# Editing an antibody Fv against a DUF4099 domain-containing protein

The target is a DUF4099 domain-containing protein from Bacteroidaceae.

Target sequence: MEQKNEHAFKEEQIDWNALAKAGIGREQLEQDGNLALLLQGRKTGIISLRLKTPVIDLATDATLRIVETPEGRPVVEINGIHSEEKQHN

Starting Fv, numbered sequentially along each chain: VH: QVQLVQSGAEVKKPGASVKVSCKASGYTFTSYVMHWVRQAPGQGLEWMGRILPDSGKTKYAPRLQDRVTMTRDTSTSTVYMELSSLRSEDTAVYYCARLRYGPDSYWGQGTTVTVSS VL: DVVMTQSPLSLPVTLGQPASISCKSSQSLHMIDGKNYLNWFQQRPGQSPRRLIYEASNRDSGVPDRFSGSGSGTDFTLKISRVEAEDVGVYYCMQDLKSPVTFGQGTRLEIK

Folding the sequences together gives this model.
């Protein structure tokens, strides 16, 4: 399963429901070039997202990347902006 | 019921190799990742690596990657962990485990490997 | 590597009283899927580890409801509402988001 910088992942492996709940749609990612980066296993550009659960309501700027867990499952990692940025609030 | 049954205790001299087996039953062997974790006497848990039983692909902890080899035999639903160039600090209980996400996590009974002169 | 740091490392508790164990990760374990890739294990003396909690807050089958997990991101807590004699052992947190899988150092729970 390890691959070079071409497509390391397939579009079907992306959890689109999770992305949609964070305010991120497929069309948006395709148009801004981030979908290609995700499928290559690379970090996206900076994306604004909202993580809203019963216990957390967090709006943040982040990059995304598909990573493979030790179990071999592709998941979308959120790489938030440094805590310095949260202080600018 | 899911069972992971490991081979028996081993006593080895420094420089030797050990190969521990873990026989799985009660589930579809090729559908679940198998991990190996060890625990030195009085110490915590150290992940050694994992094997994907369907493909045989492995990933090892960087500290051990030069000395550990994991294989499997799908016909017997068995995974193997071999550790070479043994040292006294390799004395530990070695566990196979299904650490799968969700309610299905199972551990073997452990295999004690003692490395002494 | 994701470093997992537990505190306290030794936890003497009076029977029937609550206990609380902290686990901090060096990287966020919260993914876009809403899950935290954090697990809690119990190891009783002389036994294999047993998972108590997965996804930070879900109890495994057969785990008593006096055990609960909470937290998100980098800060997680395991609580035992009323400690029983059978709870003696070592408790480990573990992250399974990134290779290598890493465990906390362990918290030894003892009855004082």
């Amino acid at each position: 399963m390890e691959q070079k910088n071409e497509h390391a992942f397939k579009e079907e492996q992306i959890d689109w429901n999770a992305l949609a709940k964070a305010g991120i749609g497929r069309e948006q990612l395709e148009q801004d070039g981030n979908l290609a980066l995700l499928l290559q296993g690379r970090k996206t550009g900076i994306i604004s997202l909202r993580l809203k659960t019963p216990v957390i309501d967090l709006a943040t700027d982040a990059t995304l990347r598909i990573v493979e867990t030790p179990e071999g499952r592709p998941v979308v990692e959120i790489n938030g902006i440094h805590s310095e940025e949260k202080q600018h609030n | 019921q899911v069972q992971l049954v490991q081979s028996g205790a081993e006593v080895k001299k420094p420089g030797a190799s050990v190969k521990v087996s873990c026989k799985a039953s009660g589930y579809t062997f090729t559908s679940y990742v198998m991990h190996w974790v060890r625990q030195a006497p009085g110490q915590g848990l150290e992940w050694m690596g994992r094997i994907l039983p369907d493909s045989g692909k492995t990933k090892y902890a960087p500290r051990l990657q030069d000395r550990v080899t994991m294989t499997r035999d799908t016909s017997t639903s068995t995974v193997y962990m071999e550790l070479s160039s043994l040292r006294s600090e390799d004395t530990a209980v070695y566990y196979c485990a299904r650490l799968r996400y969700g309610p299905d996590s199972y551990w073997g009974q452990g295999t004690t490997v003692t490395v002494s002169s | 590597d994701v470093v997992m740091t537990q505190s306290p490392l030794s936890l003497p508790v009076t029977l029937g009283q609550p206990a609380s164990i902290s686990c901090k990760s060096s990287q966020s374990l919260h993914m876009i899927d809403g899950k935290n890739y954090l697990n809690w294990f119990q190891q009783r003396p002389g036994q294999s580890p047993r998972r108590l909690i997965y996804e930070a807050s879900n109890r495994d089958s057969g785990v008593p409801d006096r055990f609960s997990g909470s937290g998100s991101g980098t800060d997680f807590t395991l609580k035992i509402s009323r400690v029983e004699a059978e709870d003696v052992g070592v408790y480990y947190c573990m992250q399974d988001l990134k290779s290598p899988v890493t465990f906390g150092q362990g918290t030894r729970l003892e009855i004082k």

Every structure and every effect on binding described here comes from a computer prediction, and none is measured.

## 1. VL Asp33

In terms of predicted binding, VL aspartate 33 to valine is a large step backward from the starting design, our first template. In CDR-L1, Asp33 forms a salt bridge with the target's Arg73. Valine has no charge to offer that arginine, and the variant cannot be placed reliably on the target. Losing the charge pair is a plausible cause, and the template keeps its aspartate.

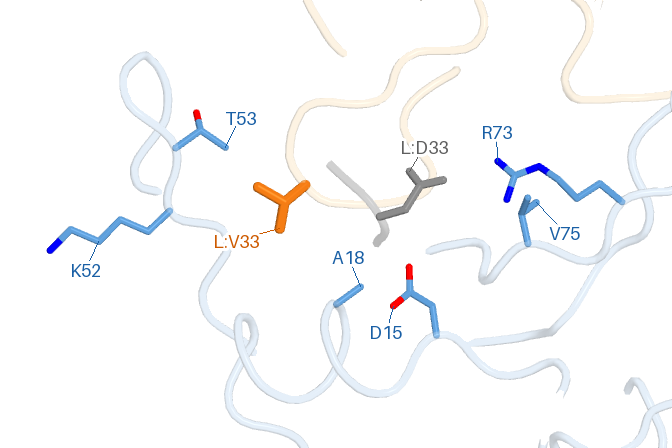
VL aspartate 33 to valine, overlaid on the template's pose, with the old side chain gray, the new one orange and target residues including Arg73 and Val75 blue. Only one of the repeated predictions is pictured each time, with dashes for its possible hydrogen bonds; a bond that most other predictions lack is treated as absent in the text.

## 2. VL Ile32

VL isoleucine 32 to phenylalanine leaves the Fv's modelled hold on the target about as it was. Ile32, in CDR-L1, nestles among the target's Ala18, Leu19, Ala22, Val76 and Ile78, and shares a backbone hydrogen bond with Val76. Phenylalanine reaches the same hydrophobic patch but lets go of Val76, while VL Met31 loses its packing and VL Lys98 escapes the like charge of target Arg65. These changes may offset one another, and the template stays.

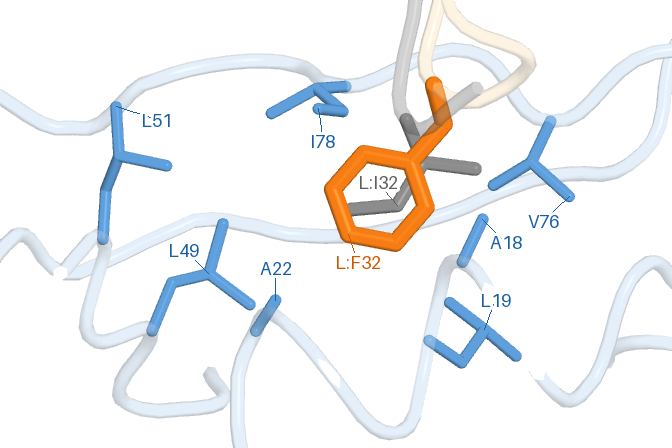
VL isoleucine 32 to phenylalanine among target residues including Ala18, Leu19, Ala22 and Ile78.

## 3. VH Arg50 and VL Asp33

VH arginine 50 to isoleucine, with VL aspartate 33 to valine, is predicted to make the Fv far less sticky. Arg50, in CDR-H2, donates a hydrogen bond to the backbone of target Pro70, which an isoleucine side chain cannot do. The bridge to target Arg73 is also forfeited, and no trustworthy pose emerges. Since the valine is very damaging alone, this rejected pair says little about VH position 50.

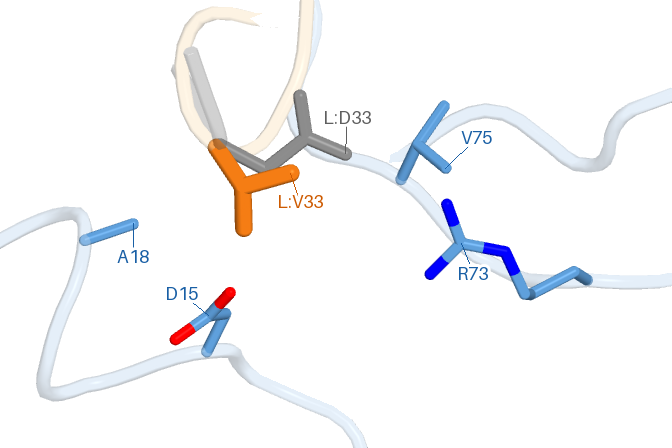
VL aspartate 33 to valine, laid onto the template's pose near target Asp15, Ala18, Arg73 and Val75.

## 4. VH Leu52 and Lys59

For computed binding, VH leucine 52 to isoleucine with VH lysine 59 to aspartate is a step backward. Both sit in CDR-H2, where Leu52 only grazes target Glu71 and Lys59 has no consistent partner. The variant's placement is uncertain, so contacts do not explain the loss, although a new negative charge may be unwelcome near an acidic target loop. Neither edit is kept.

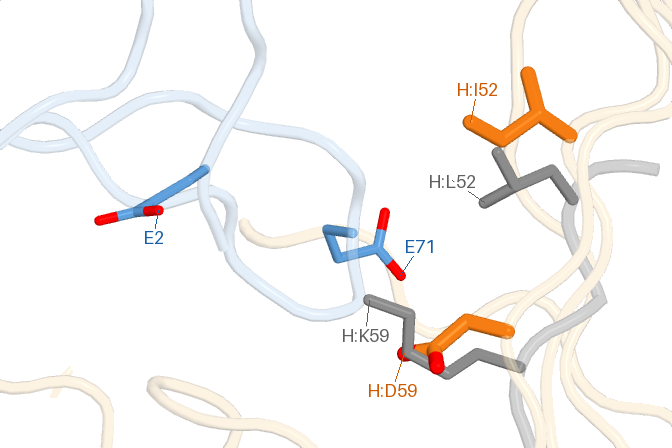
VH leucine 52 to isoleucine and lysine 59 to aspartate, with target Glu2 and Glu71.

## 5. VH Tyr101 and VL Asp96

VH tyrosine 101 to asparagine, with VL aspartate 96 to isoleucine, tightens the predicted hold. In CDR-H3, the tyrosine brushes target Arg73, whereas the asparagine brushes Glu71. In CDR-L3, position 96 lightly touches target Thr69 and Pro70 both before and after. Nearby, VH Arg100 comes to rest against target Glu71, which loses its hydrogen bond from VH His35.

Removing a negative charge near that glutamate may help, but the direct contacts explain little and neither edit can claim the gain alone. Both enter the template.

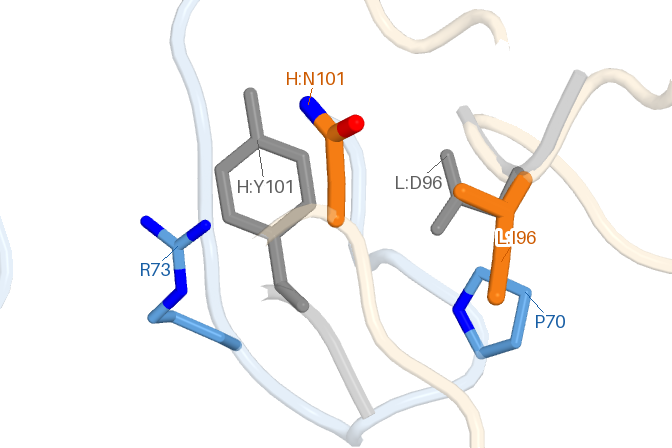
VH tyrosine 101 to asparagine and VL aspartate 96 to isoleucine, with target Pro70 and Arg73.

## 6. VL Asp33 and Ser99

VL aspartate 33 to leucine, with VL serine 99 to alanine, renders the Fv much less sticky in the prediction. In this template, Asp33 only skims target Asp15, Ala18, Arg73 and Val75, and Ser99 in CDR-L3 just reaches Pro70. The variant has no dependable pose. With no salt bridge at position 33 to lose, a nonpolar residue may simply suit this part of the loop poorly, though the alanine could contribute. The template stands.

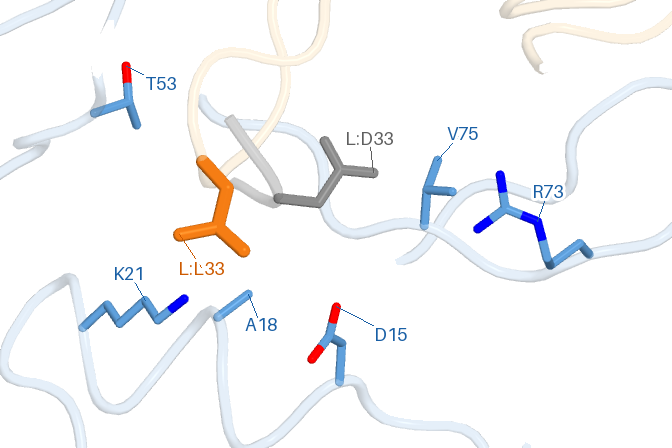
VL aspartate 33 to leucine, superimposed on the template's pose near target Asp15, Ala18, Lys21 and Arg73.

## 7. VH Arg100 and VL Asp33

In terms of modelled binding, VH arginine 100 to glutamate with VL aspartate 33 to tryptophan is a major setback. Arg100, in CDR-H3, lies against target Glu71, so a glutamate there could be repelled. Tryptophan meanwhile puts a bulky ring system where a small, charged residue makes only faint contact. Either could explain why the variant finds no convincing position, and both are dropped.

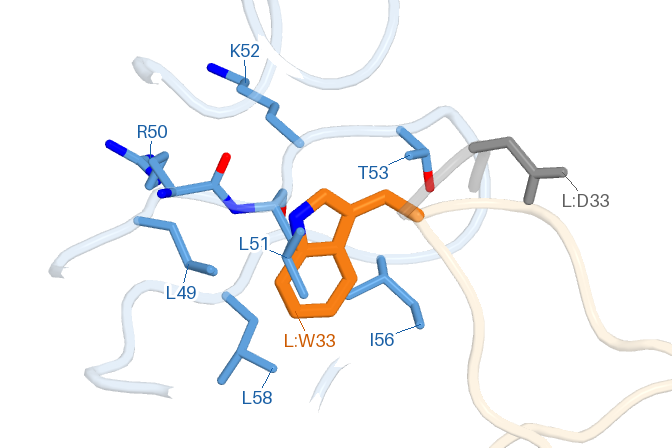
VL aspartate 33 to tryptophan, overlaid on the template's pose, with target residues including Leu49, Leu51, Ile56 and Leu58.

## 8. VL Met31

VL methionine 31 to valine leaves the computed hold much tighter. Met31 spreads across the target strand at Val75, Val76 and Glu77, while valine touches only Val75. Its CDR-L1 neighbours, however, gain hydrogen bonds to the backbone of target Ile78, one from VL Ser28 and one from the backbone of VL His30. VH Arg100 also forms a salt bridge with target Glu71, although VL Ile32 slips off target Ala22.

A short, beta-branched residue favors an extended backbone and probably lets the loop lie closer along the strand. A side chain can thus touch less while its loop gains more. Val31 joins the template.

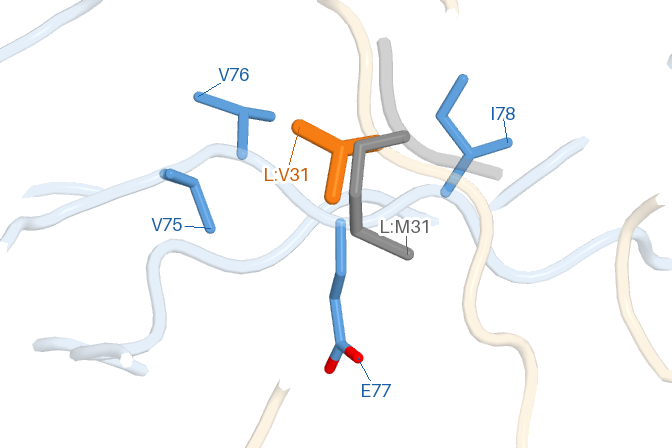
VL methionine 31 to valine beside target Val75, Val76, Glu77 and Ile78.

## 9. VL Lys98 and Ser99

VL lysine 98 to tryptophan, with VL serine 99 to tryptophan, is expected to make the Fv far less sticky. Lys98, in CDR-L3, sits near the like charge of target Arg65, but leans on Val67 and pairs with Glu77. Trp98 lies against all three without the salt bridge, and Trp99, like the serine, scarcely meets target Pro70. The bridge from VH Arg100 to target Glu71 also disappears. Added bulk seems a poor trade for charge pairing here, so the template is unchanged.

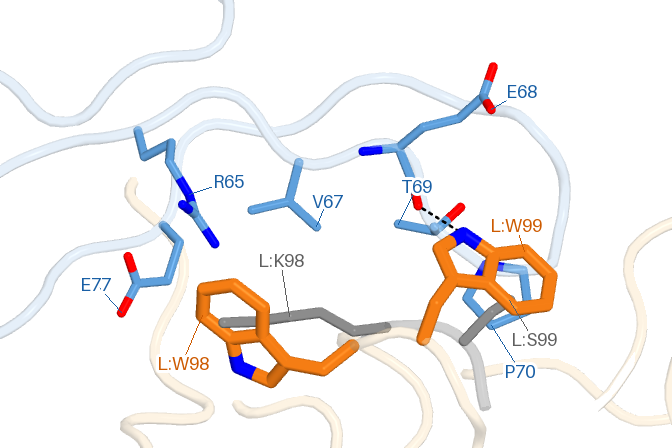
VL lysine 98 to tryptophan and serine 99 to tryptophan, near target Arg65, Val67, Pro70 and Glu77.

## 10. VL Asp33 and Tyr37

For predicted binding, VL aspartate 33 to leucine with VL tyrosine 37 to phenylalanine falls far below the template. Asp33 now only grazes target Asp15 and Ala18, while Tyr37, also in CDR-L1, hydrogen-bonds to target Arg73. Phenylalanine lacks the hydroxyl for such a bond. The variant's pose is unreliable, and the two effects cannot be separated. Both edits are set aside.

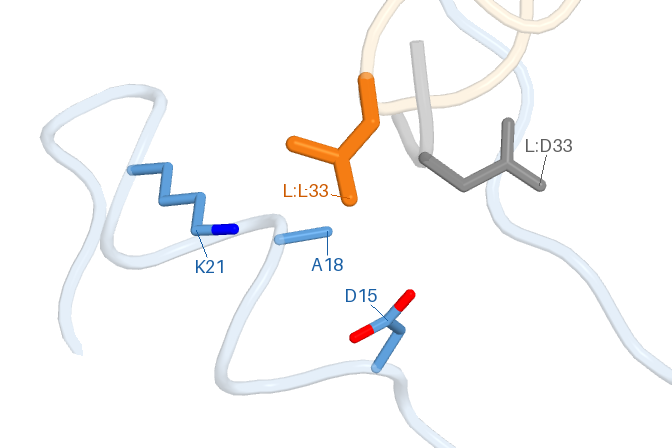
VL aspartate 33 to leucine, laid onto the template's pose beside target Asp15, Ala18 and Lys21.

## 11. VL Ser28 and Val31

VL serine 28 to histidine, with VL valine 31 to leucine, greatly loosens the modelled hold. Ser28 bonds to the backbone of target Ile78 and rests on Asn79, but histidine finds no lasting partner. Leu31 still meets target Val75, and VL Ile32 regains Ala22. However, VL His30 loses its packing and backbone bond with target Ile78, and the VH Arg100 salt bridge gives way to simple packing. The larger residues appear to peel CDR-L1 from the strand, and neither is carried forward.

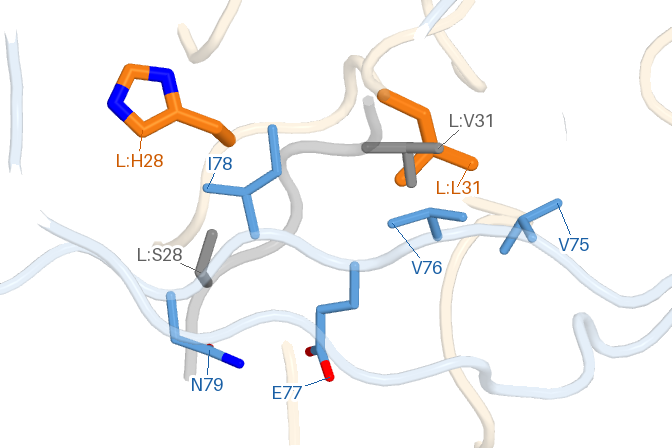
VL serine 28 to histidine and valine 31 to leucine along target Val75 through Asn79.

## 12. VL Val31 and Ile32

VL valine 31 to tryptophan, with VL isoleucine 32 to glutamine, sharply lowers the Fv's predicted stickiness. Val31 sits against target Val75, and Ile32 against Ala18, Leu19, Val76 and Ile78. The new contacts are too uncertain to read, but tryptophan may crowd the strand, while glutamine brings a polar amide to a greasy patch. The template remains as it is.

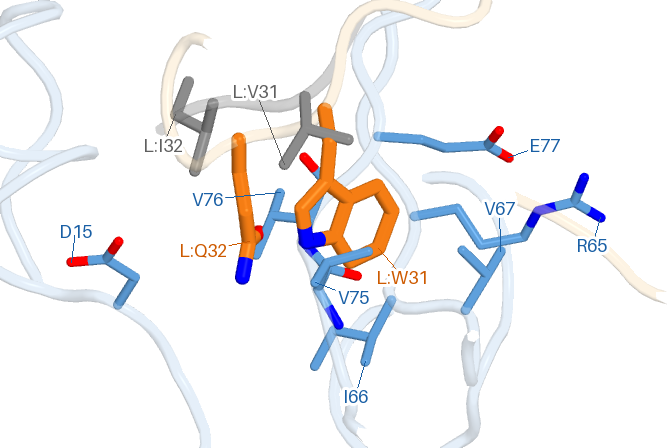
VL valine 31 to tryptophan and isoleucine 32 to glutamine, overlaid on the template's pose near target Val75, Val76 and Glu77.

## 13. VL His30 and Ser99

In terms of computed binding, VL histidine 30 to leucine with VL serine 99 to threonine is an improvement. Leu30 preserves the histidine's packing and backbone bond with target Ile78 and also reaches Leu51. Thr99 settles against target Pro70, which serine hardly touches. Elsewhere, VH Leu52 meets target Glu71 and VL Ile32 recovers Ala22, while VH Arg100 loses its salt bridge and VL Lys98 leaves target Val67.

Modest additions of nonpolar contact seem to outweigh those losses, though each edit's share is unknown. Both pass into the template.

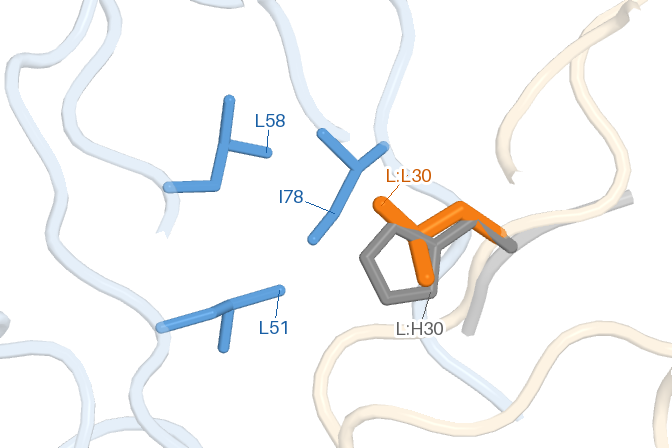
VL histidine 30 to leucine, with target Leu51, Leu58 and Ile78.

## 14. VL Ile32 and Lys98

VL isoleucine 32 to phenylalanine, with VL lysine 98 to asparagine, leaves the predicted hold looser. Phe32 keeps the isoleucine's contacts and adds target Ile24, Leu49 and Leu64, and VL Gln27 gains a hydrogen bond to target Arg65. Yet Asn98 gives up the salt bridge with target Glu77, and VL Leu30 leaves target Leu51. Because phenylalanine alone is neutral in variant 2, the missing lysine is the likelier cause, although that template differs. Neither edit is adopted.

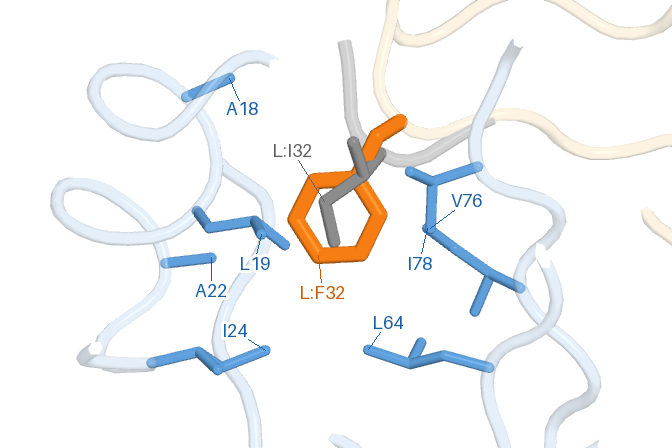
VL isoleucine 32 to phenylalanine among target residues including Leu19, Ile24, Leu64 and Val76.

## 15. VH Ser31 and Val33

VH serine 31 to aspartate, with VH valine 33 to serine, makes the modelled Fv about as sticky as before. In CDR-H1, position 31 has no stable target contact either way, and Ser33 only brushes the target's Pro70 and Glu71, where valine presses on the glutamate. VH His35 now meets target Pro70, VH Arg50 pairs with target Glu68, and VH Leu52 shifts from target Glu71 to Gly72. Gains and losses apparently balance, and the template is retained.

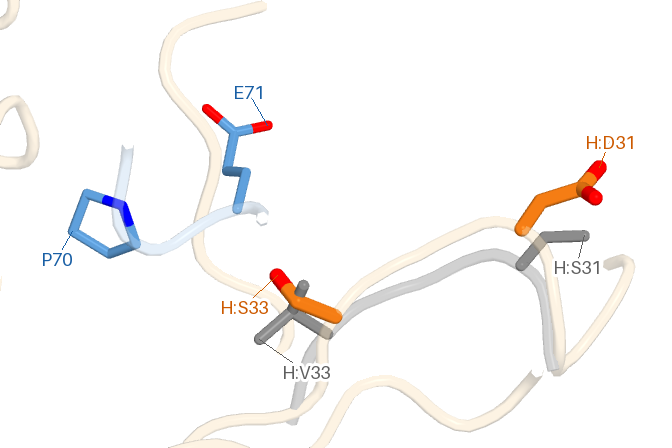
VH serine 31 to aspartate and valine 33 to serine, with target Pro70 and Glu71.

## The resulting design

The best design is variant 13, with a confidently modelled interface and predicted binding far better than the start. It carries Asn101 in VH, and Leu30, Val31, Ile96 and Thr99 in VL.

Its sequence: VH: QVQLVQSGAEVKKPGASVKVSCKASGYTFTSYVMHWVRQAPGQGLEWMGRILPDSGKTKYAPRLQDRVTMTRDTSTSTVYMELSSLRSEDTAVYYCARLRNGPDSYWGQGTTVTVSS VL: DVVMTQSPLSLPVTLGQPASISCKSSQSLLVIDGKNYLNWFQQRPGQSPRRLIYEASNRDSGVPDRFSGSGSGTDFTLKISRVEAEDVGVYYCMQILKTPVTFGQGTRLEIK

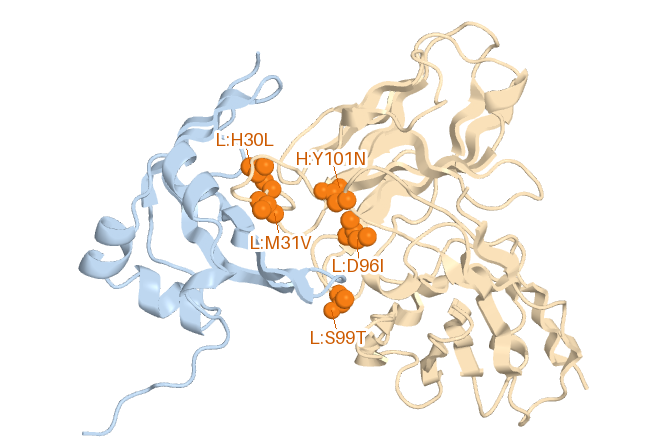
The whole final complex, with the target pale blue, the Fv pale orange and side chains that differ from the start as orange spheres.

## What this target wants from a binder

The predictions favor a CDR-L1 that lies along the target strand, hydrogen-bonding to the backbone of Val76 and Ile78. In VL, that means a small serine at 28, leucine at 30, compact valine at 31 and a hydrophobic residue at 32, where phenylalanine shows no advantage over isoleucine. They also favor keeping VL Asp33, despite its faint contacts, and VL Tyr37 facing target Arg73.

Around target Pro70, the favored design packs modest side chains from VL Ile96, Thr99 and Val101, while VH Arg50 bonds to the proline's backbone. VH Val33 and Leu52 lie against target Glu71, and positive charges at VL Lys98 and VH Lys59 pair with target Glu77 and Glu68, respectively.

The predictions disfavor nonpolar replacements at VL 33 and residues larger than valine at VL 31. On the weaker evidence of paired edits, they also argue against a polar residue at VL 32, removing the charge at VL 98, and acidic residues at VH 59 or 100.